Q: Which surface of the target, a bacterial ribulose-phosphate 3-epimerase, does this 69-residue minibinder cover?

Target: MYVAPSLLSANFLNLEKDIKEIHEAGADLLHIDVMDGYFVPNFTFGPCVLENICKISPIPLDVHLMVNDVSKFVEFFKPLKPKFISFHVEIEKHPIRICEDLKKNGIHPAIVLNPHTPVSNIEHLLEFVDMVLLMSVNPGFGGQKFLPLVYQKIRTLREMIDKKNLKVFIEVDGGINGLNAPDLDEAGADILVAGNYIFSSQDYKTAINSLKCEF

Starting binder: SRRAHEEELARVKNRLARRIREHPGRSAEIFNEINRAVDELLEKFSDSPDMQRKITAAYFELVDALPPP

Here is the predicted structure of the unmutated complex.
């Protein structure tokens, strides 16, 4: 299991310290939640903040776009060359075109499903993406309650990926902790996003290790 | 053993990474070599979810190292 701490739950008055501490604690990706105030009722990281994060981060960036205008926000962040850019399938009318543009720029394209969106809606997108992010909470705020409906979505998506022999990660975000991580691992998730569980802990290494499910 | 499985993946990854560095004009050929080697490892370790993740991660690292066309 790979772990992607969500910077949304970090100490914004000292991001560099938190980024270096989660890196030393074994974080695999740095999850960046970009919110535009329209797709979700919250507003977060702009390009100027991410530009500075890129200068100091030893961890590859996993950029999650929660935005109405996917094309415009892709243009904002594409020059920063994050490892992943993910965008919501519920809003983008031309997801294949976005994915192809990201690949041409050396960025792994990913698509995001809100809890209510069935995995069947993305059947024909799987060969164009390198990752699928399944939301286990409604997007927009941290600290929400985990939605167990995600387990069946993970299993269904894992079967679709394996049947087609695709190299696609399954990422899960929302309400993740040491209690549900083993079940998410068993269901077939590859990457777990956690915010408050990690950053409110007294020991980042213990929190991250509890999510890795390695024995 | 887990150590032996990880060492096998590391050997394959290192061999292909060397191919990329030594043959920058052969990206299409090496891309096919990466796909064949990764598909063989995925089949060999089909009952190990931990190895499946590590093999998939190695695939993306190798593809990222290929020179652009």
């Amino acid at each position: 299991m790979y772990v992607a701490p969500s910077l949304l739950s970090a100490n914004f008055l000292n991001l560099e310290k938190d980024i270096k501490e989660i890196h030393e604690a074994g974080a695999d990706l740095l999850h960046i939640d970009v919110m535009d105030g329209y797709f979700v009722p919250n507003f977060t990281f702009g390009p100027c903040v991410l530009e500075n994060i890129c200068k100091i981060s030893p961890i590859p960036l996993d950029v999650h776009l929660m935005v109405n205008d996917v094309s415009k926000f892709v243009e904002f962040f594409k020059p920063l060359k994050p490892k992943f850019i993910s965008f919501h399938v519920e809003i983008e009318k031309h997801p294949i075109r976005i994915c192809e543009d990201l690949k041409k720029n050396g960025i792994h394209p990913a698509i995001v499903l809100n809890p209510h969106t069935p995995v069947s809606n993305i059947e024909h997108l799987l060969e164009f993406v390198d990752m699928v992010l399944l939301m286990s909470v409604n997007p927009g705020f941290g600290g929400q309650k985990f939605l167990p409906l995600v387990y069946q979505k993970i299993r269904t998506l894992r079967e679709m990926i394996d049947k087609k022999n695709l190299k696609v990660f399954i990422e899960v975000d929302g309400g993740i902790n040491g209690l549900n991580a083993p079940d998410l691992d068993e269901a077939g998730a590859d990457i777990l996003v956690a915010g408050n569980y990690i950053f409110s802990s007294q020991d980042y290494k213990t929190a991250i290790n509890s999510l890795k499910c390695e024995f | 053993s887990r150590r032996a499985h990880e060492e096998e993946l590391a050997r394959v990854k290192n061999r292909l990474a060397r191919r990329i560095r030594e043959h920058p004009g052969r990206s299409a050929e090496i891309f096919n070599e990466i796909n064949r080697a990764v598909d063989e490892l995925l089949e060999k370790f089909s009952d190990s979810p931990d190895m499946q993740r590590k093999i998939t991660a190695a695939y993306f690292e190798l593809v990222d190292a290929l020179p652009p066309p």

A: Its second and third helices lie across target strand residues Y2, H108 and F169 and nearby charged residues, including K167, D185 and D190. Every structure here, and every gain, loss or tie, is computed rather than measured.

Q: What does the binder mutation Q52K do?

A: Q52, in helix 3, has no lasting target contact. Computed binding goes up sharply, making this the best design so far. The lysine rests against target D162, probably helped by their opposite charges.

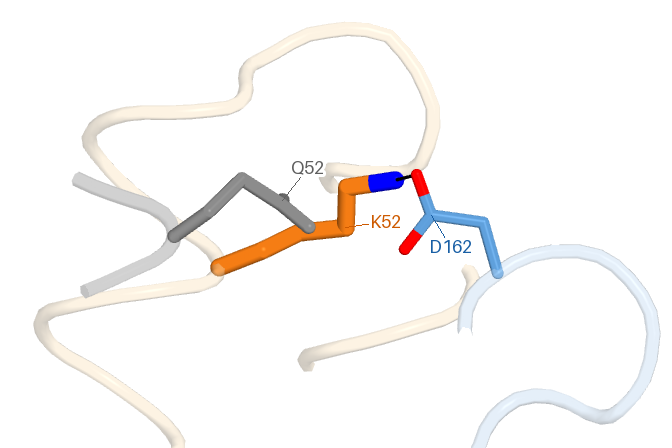
Q52K beside target D162, with the old side chain gray, the new one orange and target residues blue. In every panel, a dashed line is a polar contact in that particular model; the description keeps to bonds found in a majority of the models.

Q: And adding E43S+R53K?

A: E43 in helix 2 grazes target N165, while R53 in helix 3 forms salt bridges with target D185 and D190 and hydrogen-bonds to the A189 backbone. The candidate comes out far behind in the prediction. S43 still grazes N165, and K53 keeps the D185 and A189 links but merely touches D190. That lost salt bridge may matter, though neither mutation is isolated.

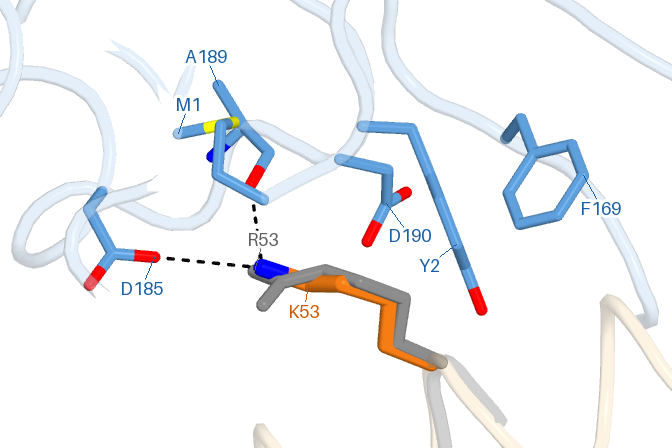
R53K with target D185, A189 and D190.

Q: What about K52Q+Y59R?

A: In helix 3, K52 touches target D162 and Y59 lies against target K167. The calculation strongly disfavors the pair and finds no reliable placement for the binder. Undoing the earlier gain probably hurts, and the arginine may repel K167.

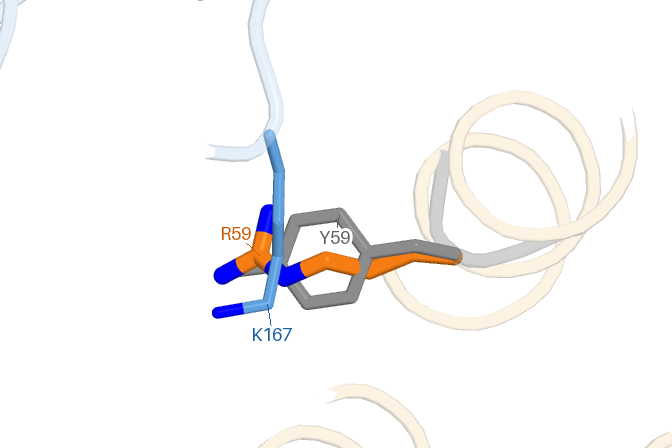
Y59R overlaid on the earlier design's pose, near target K167.

Q: How does F60R fare?

A: F60, in helix 3, nestles among target H108, D130, K167 and F169. Computed binding goes down steeply, with no dependable pose. This patch seems to suit an aromatic ring better than a flexible, charged chain.

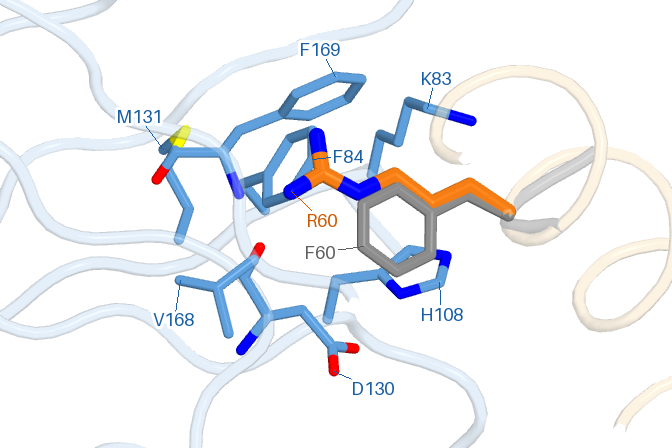
F60R superimposed on the earlier pose, among target H108, D130 and F169.

Q: And L42K+Y59R?

A: L42 in helix 2 touches target N165 and, like Y59, target K167. This candidate falls far behind in the prediction. Its placement is uncertain, but surrounding a target lysine with new positive charges plausibly trades packing for repulsion.

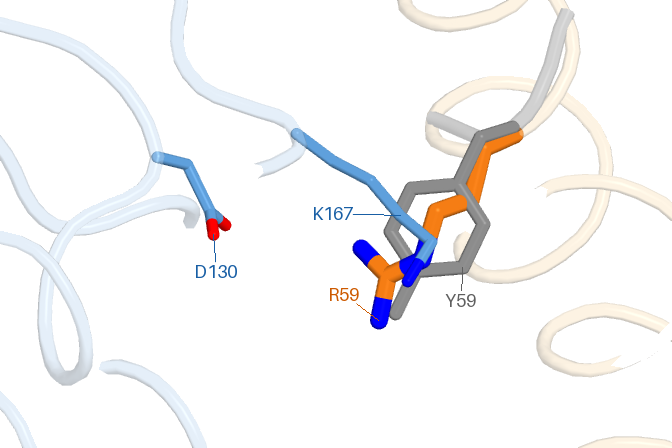
Y59R laid onto the earlier pose, near target D130 and K167.

Q: What happens with E43A?

A: E43 only brushes target N165. Computed binding is about unchanged, and the mutation is not kept. Alanine makes no steady contact, suggesting that light touch contributes little.

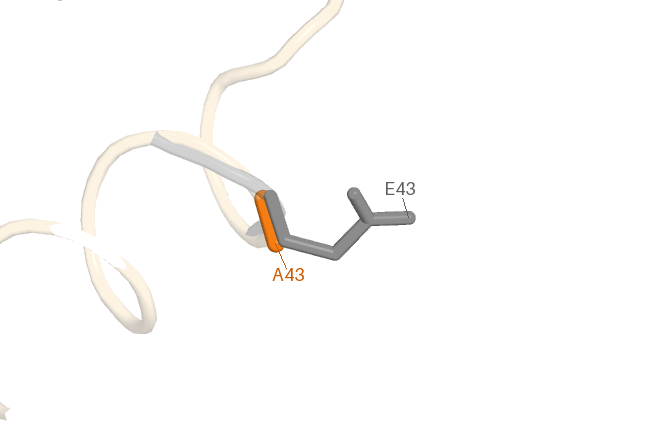
E43A, with no target residue near enough to draw.

Q: What of R53Y+F60S?

A: R53 holds target D185, A189 and D190, and F60 covers the patch around target H108 and F169. The pair is heavily disfavored by the calculation, and no trustworthy pose emerges. Losing the salt bridges and the F60 ring together is a likely cause.

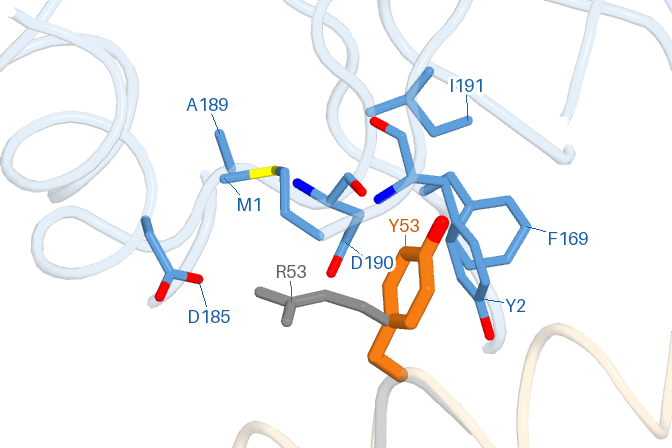
R53Y placed on the earlier pose, with target Y2, D185 and D190.

Q: And R2M+L42A?

A: R2, in helix 1, has no steady contact in the best design so far, while L42 leans on target N165 and K167. Computed binding goes down. M2 is also unengaged, A42 just brushes N165, and binder N35 loses its hydrogen bond to K167. The leucine's bulk may help hold that lysine in place.

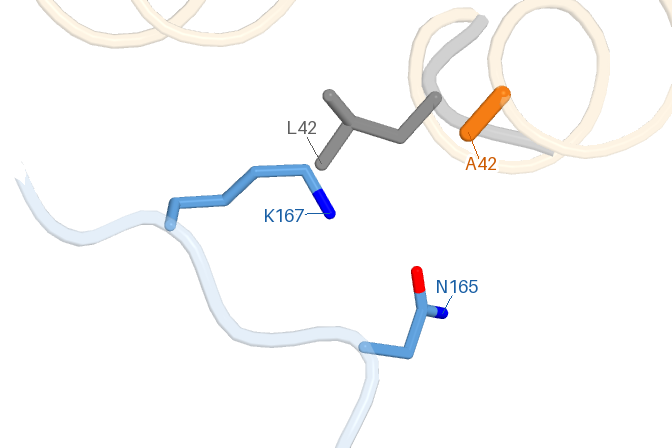
L42A beside target N165 and K167.

Q: What does R53H do?

A: It replaces the arginine bridging target D185 and D190, and comes out far behind in the prediction. Histidine touches target M1 and hydrogen-bonds to D190, but the D185 and A189 links disappear. It is probably too short to span this site.

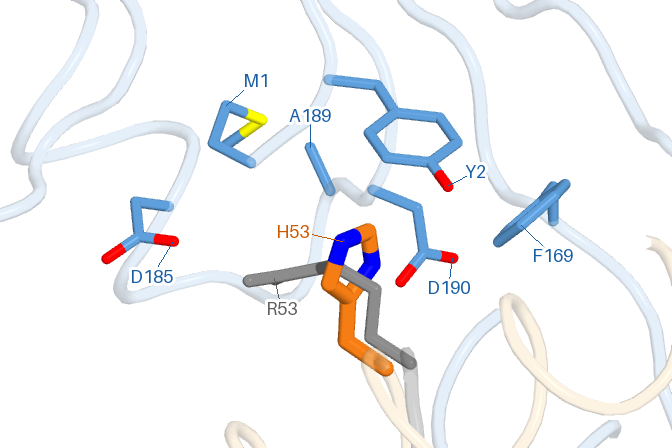
R53H with target M1, D185, A189 and D190.

Q: And F60H?

A: The phenylalanine contacts target H108, D130, K167 and F169. The calculation disfavors the swap. Histidine retains H108 and D130 and hydrogen-bonds to the K167 backbone, but loses F169, while binder N35 lets go of K167. A smaller, polar ring apparently replaces phenylalanine only in part, though better than arginine does.

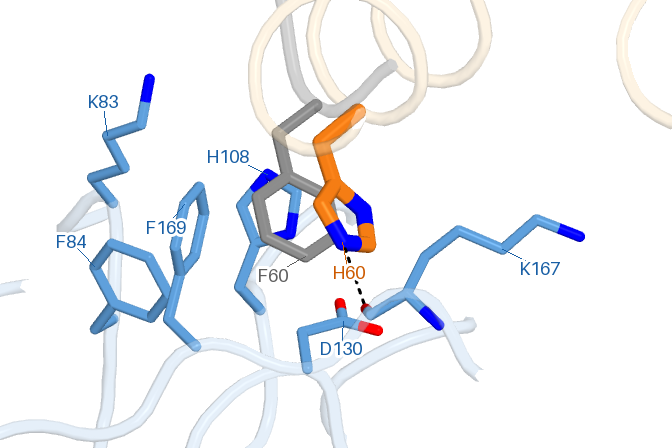
F60H among target H108, D130, K167 and F169.

Q: How about D50K+I55A?

A: Neither helix 3 residue steadily touches the target. The candidate comes out ahead in the prediction, so both mutations join Q52K in the best design so far. K50 forms a salt bridge with target D185, while A55 stays out of contact. Reversing a negative charge near an acidic patch is the likelier explanation, though the effects are not separated.

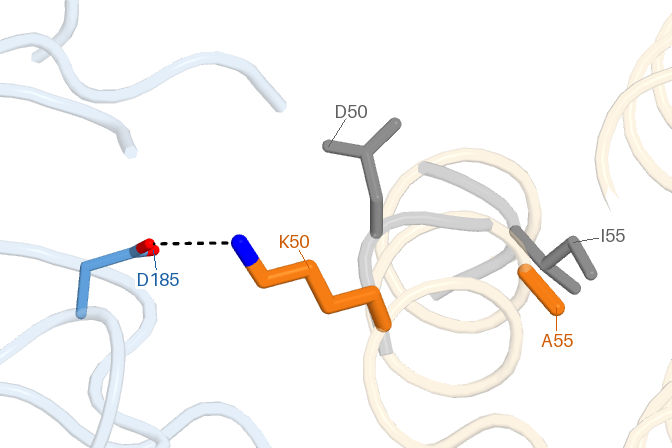
D50K+I55A with target D185.

Q: What does H23N+T56R do on that background?

A: H23, in a loop, makes no lasting contact, and T56 in helix 3 sits against target K167 and F169. Computed binding goes down. N23 stays unengaged, and R56 keeps the packing and adds salt bridges to target D162 and D190, but approaches positively charged target R158. Binder K52 gains a salt bridge to D162, while R53 loses its hydrogen bond to the target D185 backbone. Repulsion and crowding may outweigh the new pairings.

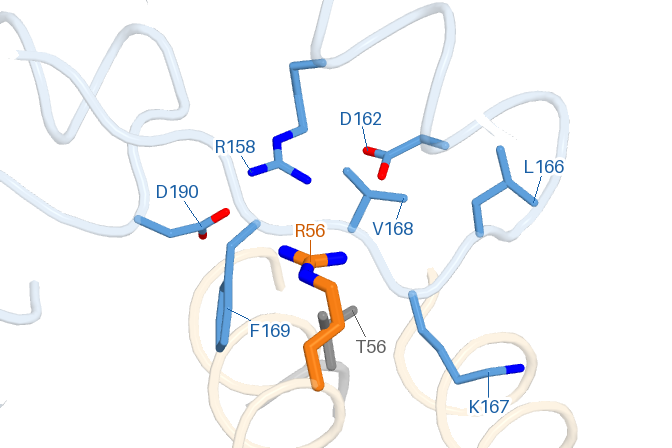
T56R among target R158, D162, K167, F169 and D190.

Q: And N32A?

A: N32, in helix 2, has no stable target partner. The prediction is roughly level, so the asparagine stays. Alanine finds no partner either, which fits a position outside the interface.

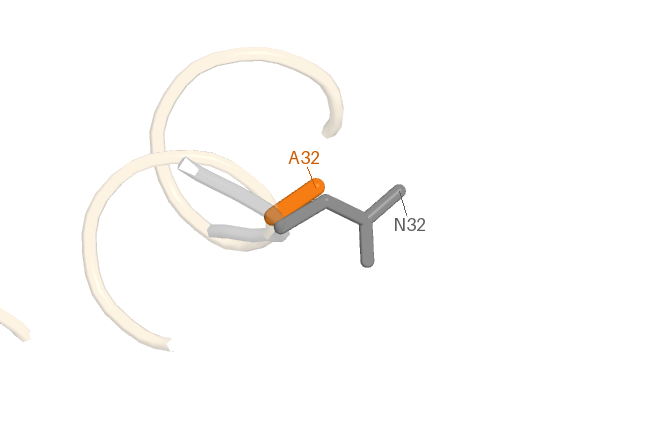
N32A, with no target residue close enough to show.

Q: What about E43F+R53W?

A: E43 skims target N165, and R53 engages target D185, A189 and D190 while sitting near the like charge of R158. Computed binding holds about steady, and neither mutation is carried forward. F43 still skims N165. W53 lies against target M1, Y2, F169 and D190 and hydrogen-bonds to the D190 backbone. Elsewhere, binder K52 and D39 gain polar contacts, while A57 and F60 lose some packing. Broad contact from the large ring may offset the lost salt bridges.

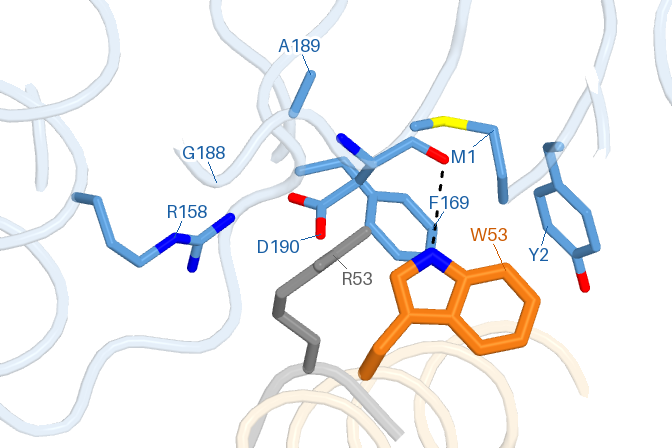
R53W among target M1, Y2, F169 and D190.

Q: And N35E+A57R?

A: N35 in helix 2 hydrogen-bonds to target K167, and A57 in helix 3 touches target Y2 and F169. The pair is favored by the calculation and is kept. E35 makes a salt bridge with K167, while R57 rests on Y2 alone. The new charge pair is a plausible reason, but either mutation could contribute.

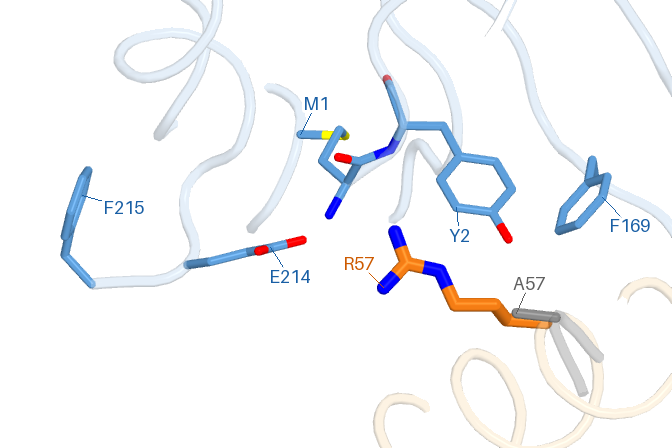
A57R near target M1, Y2 and F169.

Q: Which design is best overall?

A: The one carrying N35E+D50K+Q52K+I55A+A57R, which comes out far ahead of the start in the prediction, with a confidently modelled interface.

Its sequence: SRRAHEEELARVKNRLARRIREHPGRSAEIFNEIERAVDELLEKFSDSPKMKRKATRAYFELVDALPPP

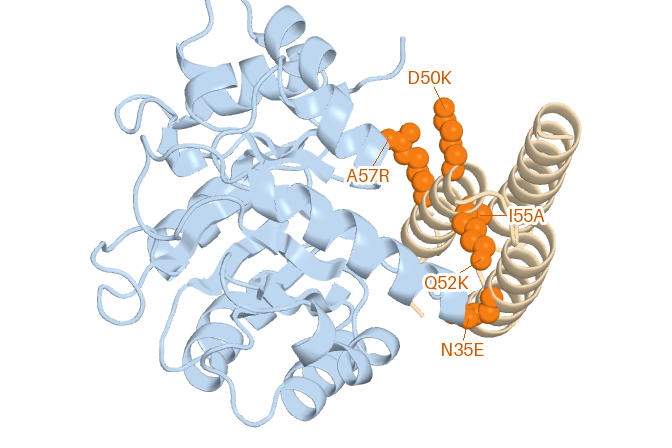
The final complex, target pale blue and binder pale orange, with side chains that differ from the start as orange spheres.

Q: What does this target want from a binder?

A: The predictions favor enclosing target K167 with acids at binder positions 35 and 39 and uncharged packing from V38, L42, T56 and Y59. They favor phenylalanine at 60 against target H108 and F169, with binder D64 pairing with target K83 nearby and R57 resting on target Y2.

Toward the target's acids, they favor lysine at 52 and arginine at 53, where tryptophan may be a workable alternative. Lysine at 50 may help too, although its salt bridge is absent from the final model.

They disfavor candidates that put positive charge at 42, 56, 59 or 60, shrink L42 or F60, or replace R53 with lysine or histidine, though several of those mutations appear only in pairs.